Student: What is the target?

Tutor: It is a PilZ domain-containing protein from an Acidobacteriota bacterium, possibly just one domain of it. The site is mostly strands, with exposed hydrophobic side chains bordered by charged ones.

Student: The target sequence is: MSVRSFPASEQRRSKRVVTKIRASVLVNLKGRVERFPCIVVNRSEGGLRLRGSFRLKRGQGVEISFDDDLLTVQCRVRWVGEGEAGLETV

The starting binder, a nanobody, is: QVQLVESGGGLVRTGGSLRLSCAASGSVSKKTSTKWYRQAPGLQREWIATIGNRGDTRYASSVEGRFTGSRENEETVYLYLNNLEPEDTAVYYCEVVNVLSGRSYWGQGTQVTVSS

Computed backbone of the complex, before any changes:
């Protein structure tokens, strides 16, 4: 069965959950891991949308740490906006 | 569907040790965290430990220094209970949390009884 192609506004690969979870972005800067606070504003198995004061670049590899759960997820930056970023989980 | 089974409980004397297991069946995401709780008769369930997806750990003050958690793999986590006291008598539960999906799963518990 072939999968019908959809415009991006009409299709998601996984259900997004709206949330406000405190987390941290972990960035390797010159061999040191820097930790920046953020808020995860929605989440799914495949992606995260973050709010925070950080400097990320499209394509950058980062980790997201959910401190209350001791959970660290490897991600890649998909897009960057003012005070926000969209990440793909790896 | 993920199913969890705690095991390793039993009867031990004060000062004894046990190893509890939390074993998951089915497809378990590599992006999960495992938490341990206990419930003594007549008391509310108490969080006692978290074992992260990379094996880092955090403990409640009531058990820190005596209990040690470890992760064998995505499906199996252990909790080592050392220097047990009668006050540690409880049913021990594990919870597997998938923060990305928002789901958590619980086992049925394993009884630990510490005699004088």
């Amino acid at each position: 069965m072939s999968v019908r192609s959809f415009p991006a506004s009409e299709q998601r690969r996984s259900k997004r959950v709206v949330t406000k979870i405190r987390a941290s972005v972990l960035v390797n800067l010159k061999g040191r891991v820097e930790r920046f606070p953020c808020i995860v504003v929605n989440r799914s198995e495949g992606g995260l949308r973050l709010r925070g004061s950080f400097r990320l670049k499209r394509g950058q590899g980062v980790e997201i740490s959910f401190d209350d759960d001791l959970l660290t997820v490897q991600c890649r930056v998909r897009w960057v906006g003012e005070g926000e970023a969209g990440l793909e989980t790896v | 569907q993920v199913q969890l089974v705690e095991s390793g409980g039993g009867l031990v004397r004060t000062g004894g040790s046990l190893r509890l297991s939390c074993a998951a069946s089915g497809s378990v995401s590599k992006k999960t965290s495992t938490k341990w709780y206990r419930q003594a008769p007549g008391l509310q369930r108490e969080w006692i430990a978290t074992i992260g997806n990379r094996g880092d750990t955090r403990y409640a003050s009531s058990v820190e220094g005596r209990f040690t958690g470890s992760r064998e793999n995505e499906e199996t986590v252990y909790l080592y209970l050392n220097n047990l006291e009668p006050e540690d008598t409880a049913v021990y539960y594990c919870e597997v949390v998938n923060v990305l999906s928002g789901r958590s799963y619980w086992g049925q518990g394993t009884q630990v009884t510490v005699s004088s």

How do they meet?

Tutor: The binder's CDR3 loop lies against target Phe66 and Leu71, CDR2 follows target Leu70 to Thr72, and CDR1 reaches target Asp69 and Val73. Numbering is sequential along each chain, with no antibody scheme. All structures and outcomes here are computed predictions about the interface, not measurements.

Student: What happens with binder Arg58 to Met and Leu100 to His?

Tutor: Computed binding drops sharply, so the start remains the running best. Arg58 in CDR2 touched target Asp67 and Leu70, while Leu100 in CDR3 packed against target Glu45, Leu48 and Phe66. Polar histidine may suit that largely oily patch poorly, but the candidate has no reliable pose, and neither substitution is isolated.

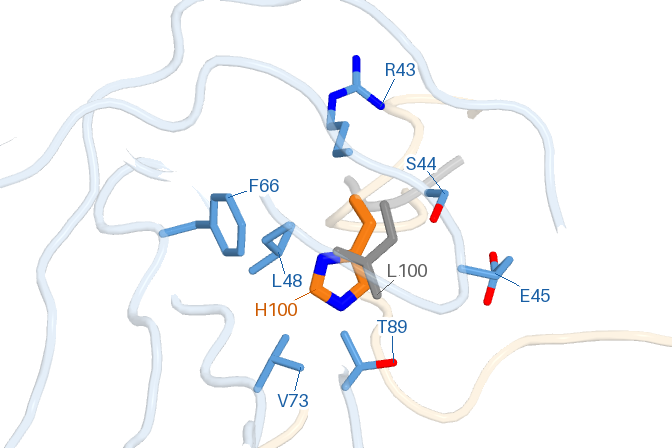
Leu100 to His, overlaid on the earlier pose, with the old side chain gray, the new one orange and target residues including Glu45, Leu48 and Phe66 blue. Here and below, any dashes link polar atoms that lie close in one sampled model; the text goes by what most predictions agree on, which may be fewer bonds.

Student: And Lys31 to His with Ser101 to Ala?

Tutor: Computed binding goes up, making this the running best. In CDR1, His31 keeps lysine's contact with target Val73, adds Thr89 and hydrogen-bonds to Glu45. Binder Lys30 takes over the bond to the target's Val90 backbone, and binder Ser29 also bonds to Glu45. Position 101 only grazes the target either way. The richer CDR1 network may explain the gain, though the pair shares the credit.

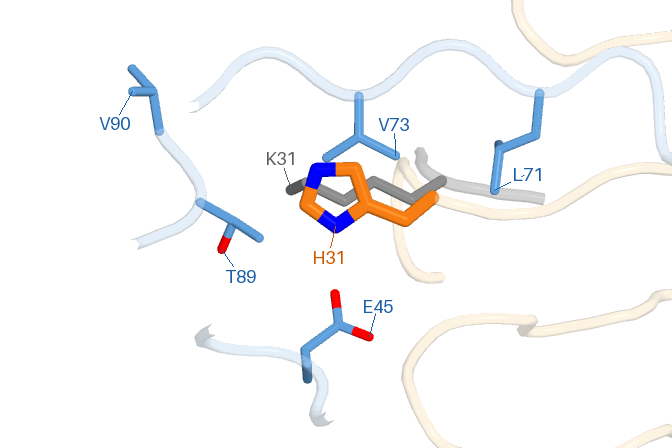
Lys31 to His, with target Glu45, Val73, Thr89 and Val90.

Student: What about Val99 to Leu with Arg103 to Val, both in CDR3?

Tutor: The pair is predicted to be helpful and becomes the running best. Leu99 keeps valine's backbone bond to target Arg43 and its packing against Phe66, Asp69 and Leu71, and also reaches Ile21. Neither residue at 103 makes lasting contact, and binder His31 lets go of target Glu45 and Thr89. The contacts don't settle which substitution matters.

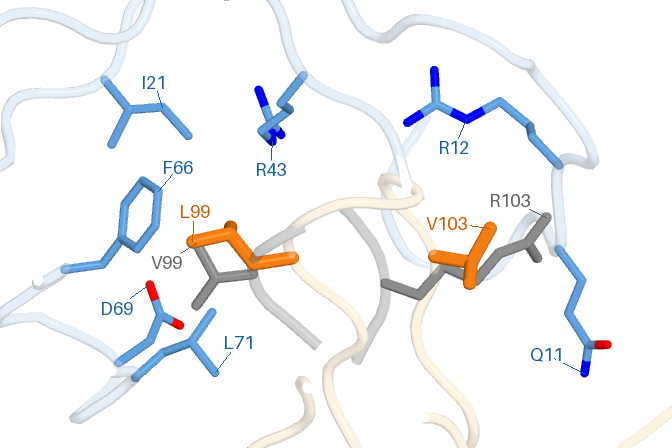
Val99 to Leu and Arg103 to Val, with target Ile21, Arg43, Phe66 and Leu71.

Student: Suppose Leu99 goes to Glu and Gly102 to Tyr?

Tutor: Computed binding hardly moves, and the running best stays. In a shifted pose, Glu99 forms salt bridges with target Arg16 and Arg43, but loses Leu71 and sits near the like-charged Asp69. Tyr102 hydrogen-bonds to the backbones of both arginines, where glycine made only glancing contact. Gains and losses may cancel.

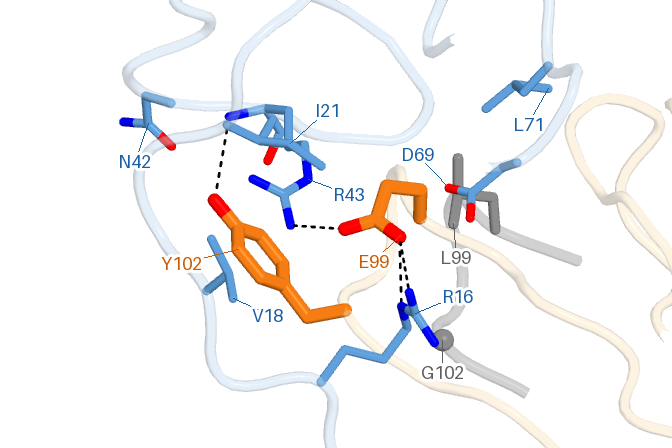
Leu99 to Glu and Gly102 to Tyr, with target Arg16, Arg43 and Asp69.

Student: How does Asn98 to Arg fare?

Tutor: It is predicted to be harmless, but no improvement, so it is not kept. This CDR3 position trades a hydrogen bond to target Glu45 for a salt bridge, and the pose shifts. An exposed charge pair competes with water, which may limit its value.

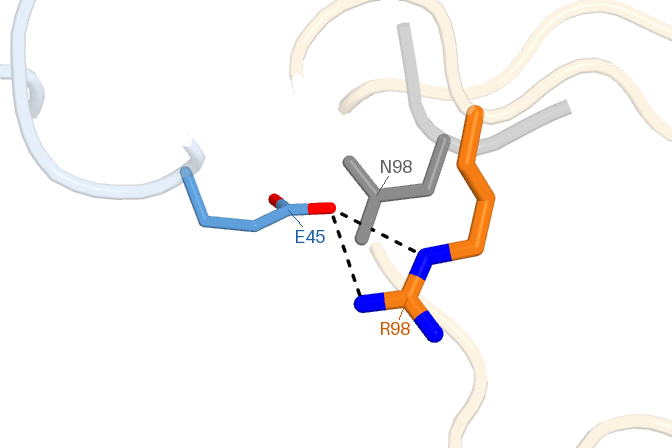
Asn98 to Arg, with target Glu45.

Student: And Arg54 to Trp, in CDR2?

Tutor: Computed binding stays level, so Arg54 remains. Tryptophan gives up the salt bridge to target Glu63, but still lies against Thr72, bonds to its backbone and reaches Gln74. The new contacts may make up for the lost bridge.

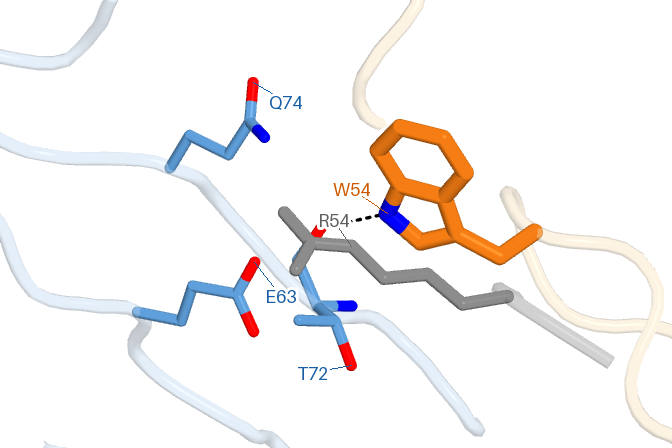
Arg54 to Trp, with target Glu63, Thr72 and Gln74.

Student: What does Arg58 to Lys do?

Tutor: It leaves computed binding about the same and is not adopted. In the running best, arginine has both a backbone bond and a salt bridge to target Asp67. Lysine lacks the bridge, but bonds to the backbones of Asp67 and Asp68 and still rests on Leu70.

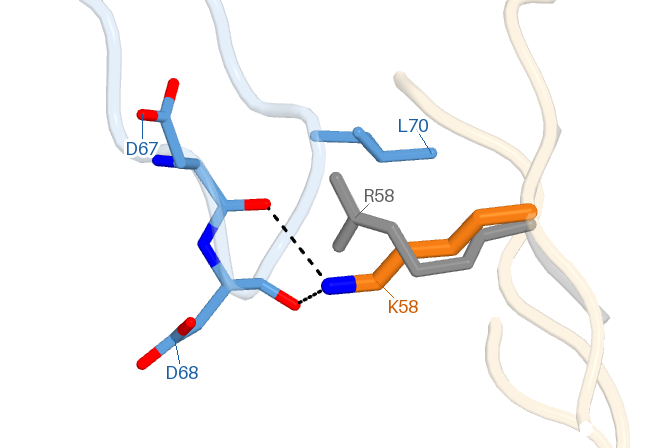
Arg58 to Lys, with target Asp67, Asp68 and Leu70.

Student: What about Gly102 to Asp?

Tutor: Computed binding rises, and Asp102 joins the running best. Glycine only brushed target Val17 and Arg43, whereas aspartate packs against Val17. A negative charge may also suit the nearby target arginines, although no salt bridge appears here.

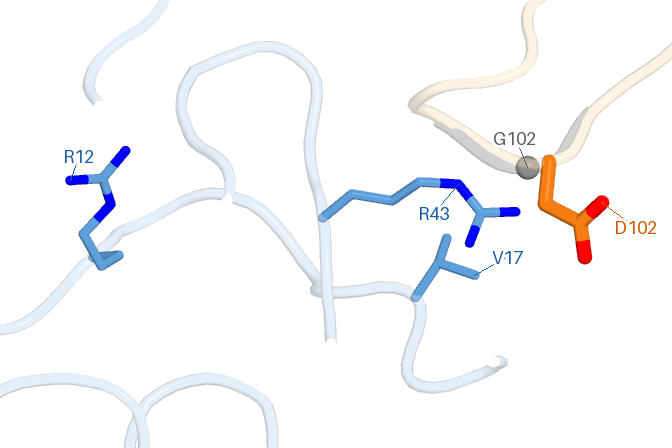
Gly102 to Asp, with target Arg12, Val17 and Arg43.

Student: And Arg54 to Asn with Asp102 to Leu?

Tutor: Together they are predicted to be harmful, so neither is kept. Asn54 hydrogen-bonds to target Thr72 but loses the Glu63 bridge. Leu102 leaves target Val17 for Arg16 and Arg43, the pose shifts, and binder Leu99 loses its backbone bond to Arg43. Since Trp54 managed without the bridge, losing Asp102 is a plausible cause, though it is not isolated.

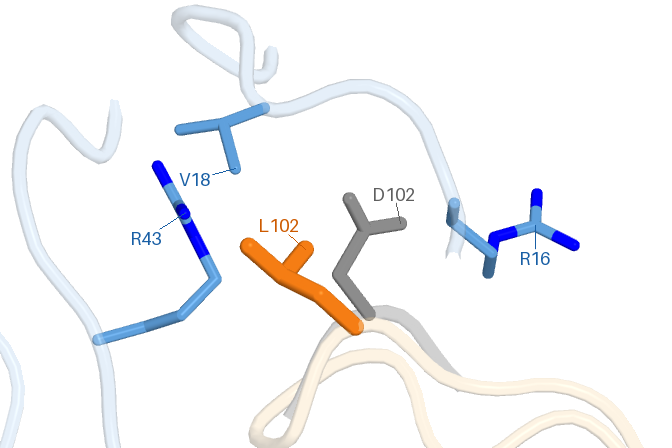
Asp102 to Leu, with the old binder overlaid on the new pose, near target Arg16 and Arg43.

Student: What happens with Leu100 to Asp?

Tutor: Computed binding goes down, and Leu100 stays. Leucine was packed against target Glu45, Phe66 and Val73, while aspartate makes only faint contact. As the pose shifts, binder Asn98 loses target Glu45, and binder Leu99 loses Ile21 and Asp69. A negative charge probably fits badly between hydrophobic side chains and a glutamate.

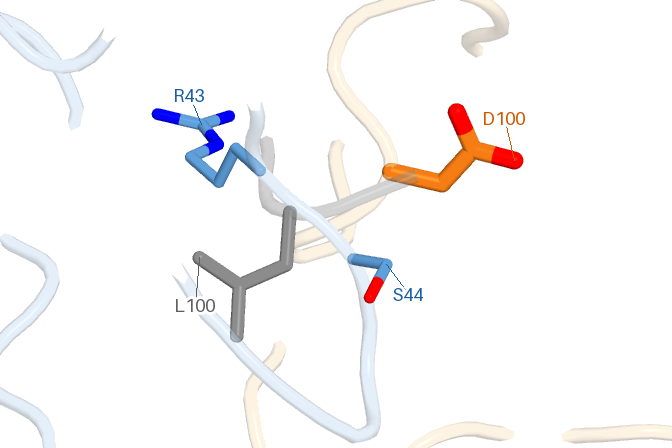
Leu100 to Asp, with the old binder overlaid on the new pose, near target Arg43 and Ser44.

Student: How about His31 to Met with Asp56 to Met?

Tutor: This candidate lowers computed binding and is set aside. Met31 touches target Val73 as histidine did, but binder Lys30 loses its bond to the Val90 backbone. In CDR2, Met56 only skims target Leu70, which aspartate packed against. Either loss could contribute, and greasier side chains bring no extra packing here.

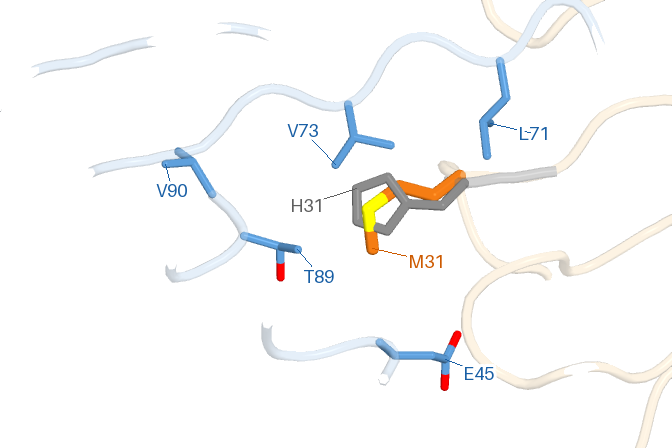
His31 to Met, with target Val73, Thr89 and Val90.

Student: What if Leu99 goes back to Val?

Tutor: The reversal is predicted to be neutral, and the running best keeps leucine. Valine loses target Ile21 but retains the other contacts, while binder Asp102 gains a salt bridge to target Arg43. Reaching Ile21 therefore looks optional, which cautions against crediting the earlier gain to Leu99 alone.

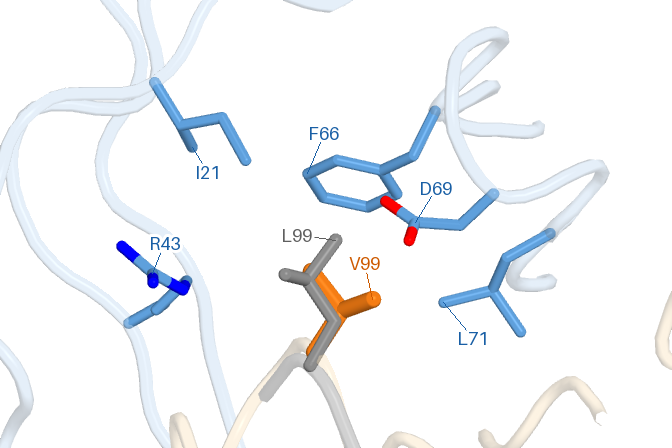
Leu99 to Val, with target Ile21, Arg43, Phe66 and Leu71.

Student: And His31 to Met together with Leu100 to Asp?

Tutor: Computed binding falls steeply, so both are dropped. Met31 still touches target Val73, but Asp100 abandons leucine's packing, the pose shifts, and binder Ser29 and Asn98 both lose target Glu45. The fall exceeds that with Asp100 alone, suggesting that methionine adds a cost.

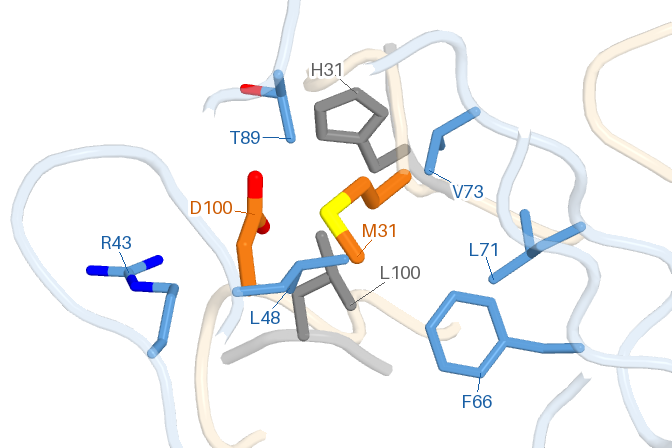
Leu100 to Asp and His31 to Met, with the old binder overlaid on the new pose, near target Arg43, Phe66 and Val73.

Student: What about Lys35 to Leu with Gly52 to Asn?

Tutor: The pair is predicted to be very harmful, and the running best stands. Leu35 touches target Leu70 but cannot form lysine's salt bridge to Asp69. Asn52 bonds to the Asp69 backbone, which glycine scarcely touched. The pose shifts, and binder Asn53 loses its backbone pairing with target Leu70. Added bulk at 52 may disturb that pairing, but either substitution could be responsible.

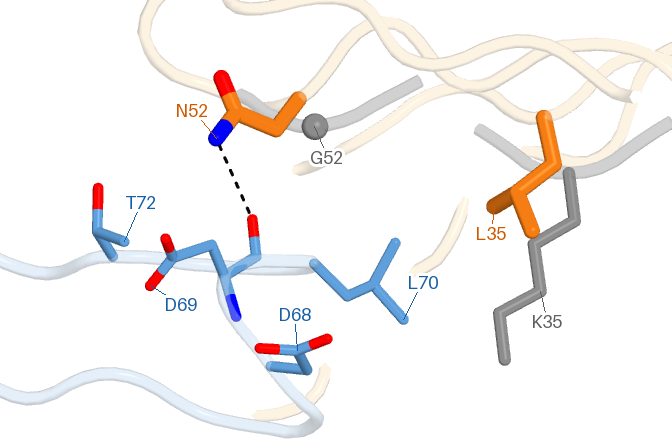
Lys35 to Leu and Gly52 to Asn, with target Asp69 and Leu70.

Student: And Lys35 to Tyr with Leu100 to Tyr?

Tutor: Computed binding goes far down, and neither carries forward. Tyr35 replaces the salt bridge to target Asp69 with a hydrogen bond. Tyr100 leaves target Phe66 and Val73 for Ser44, Gly46 and Thr89, and in the shifted pose binder Ser29 and Asn98 lose their bonds to Glu45. The ring may not fit leucine's place, although the two effects cannot be separated.

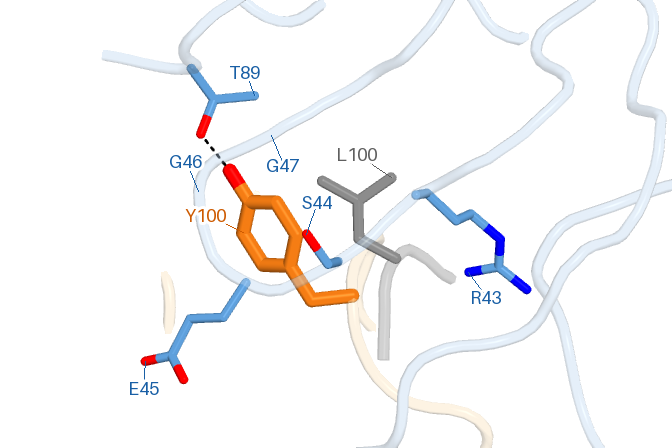
Leu100 to Tyr, with the old binder overlaid on the new pose, near target Ser44, Glu45, Gly46 and Thr89.

Student: How do Ser29 to Lys and Arg54 to Lys fare?

Tutor: They are predicted to be harmless together, without displacing the running best. Lys29 lies against target Glu45 where serine made a hydrogen bond. Lys54 keeps target Thr72 but not the Glu63 bridge, which again looks dispensable.

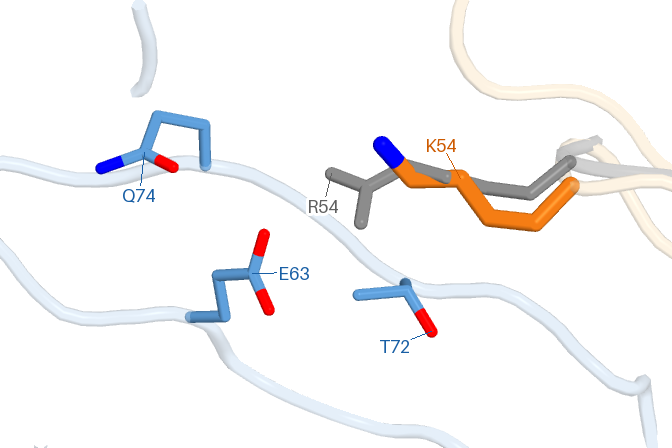
Arg54 to Lys, with target Glu63, Thr72 and Gln74.

Student: What does Ser33 to Asn do?

Tutor: Computed binding is essentially unchanged, so serine stays. Either residue at this CDR1 position bonds to the backbone of target Asp69. Binder Lys35 loses its salt bridge to Asp69 here, so that loss alone probably doesn't explain the steep falls in the Lys35 candidates.

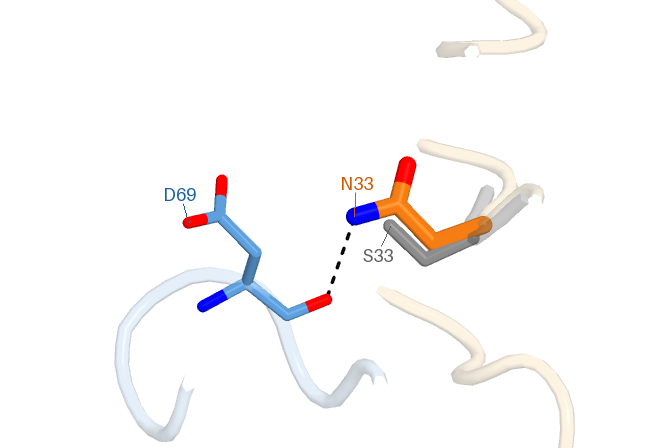
Ser33 to Asn, with target Asp69.

Student: And Arg58 to Leu?

Tutor: Computed binding holds steady, and the substitution is not kept. Leucine gives up arginine's bonds to target Asp67 and hardly reaches Leu70. This tolerance suggests that His100, more than Met58, was behind the first candidate's drop.

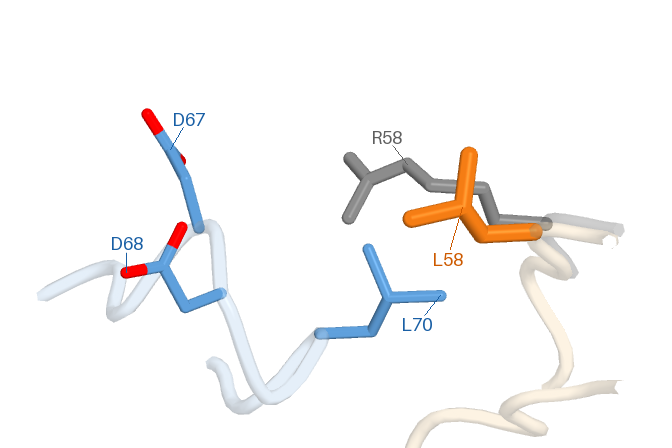
Arg58 to Leu, with target Asp67, Asp68 and Leu70.

Student: Which design is best overall?

Tutor: The one carrying Lys31 to His, Val99 to Leu, Ser101 to Ala, Gly102 to Asp and Arg103 to Val. Its computed binding is far above the start's, and its interface is confidently predicted. Its sequence is: QVQLVESGGGLVRTGGSLRLSCAASGSVSKHTSTKWYRQAPGLQREWIATIGNRGDTRYASSVEGRFTGSRENEETVYLYLNNLEPEDTAVYYCEVVNLLADVSYWGQGTQVTVSS

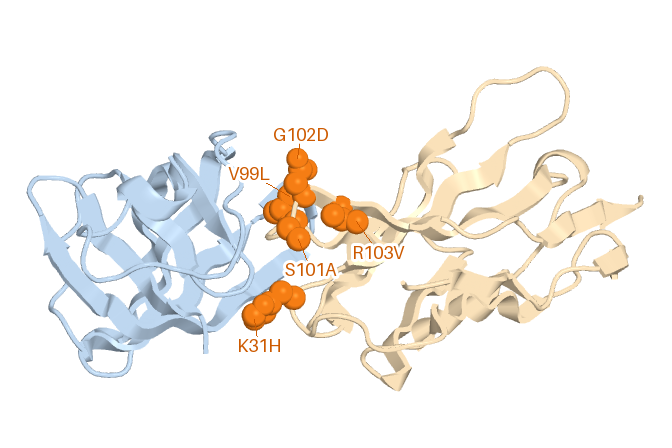
The whole final complex, with the target pale blue, the binder pale orange and side chains that differ from the start as orange spheres.

Student: So what does this target want from a binder?

Tutor: The predictions favor aliphatic side chains at the center of CDR3: leucine at 100 against target Phe66 and Val73, and leucine or valine at 99 against Phe66 and Leu71. Beside them, they favor aspartate at 102, near target Val17 and Arg43.

Around that core, the favored design has histidine at 31, hydrogen bonds from binder Ser29 and Asn98 to target Glu45, and backbone pairing between binder Asn53 and target Leu70. Binder positions 54 and 58 tolerate quite different side chains, and their salt bridges seem optional.

The predictions argue most directly against aspartate at 100. Histidine or tyrosine there, methionine at 31 or 56, leucine at 102, and replacing Lys35 or Gly52 also look risky, though that evidence comes only from paired substitutions.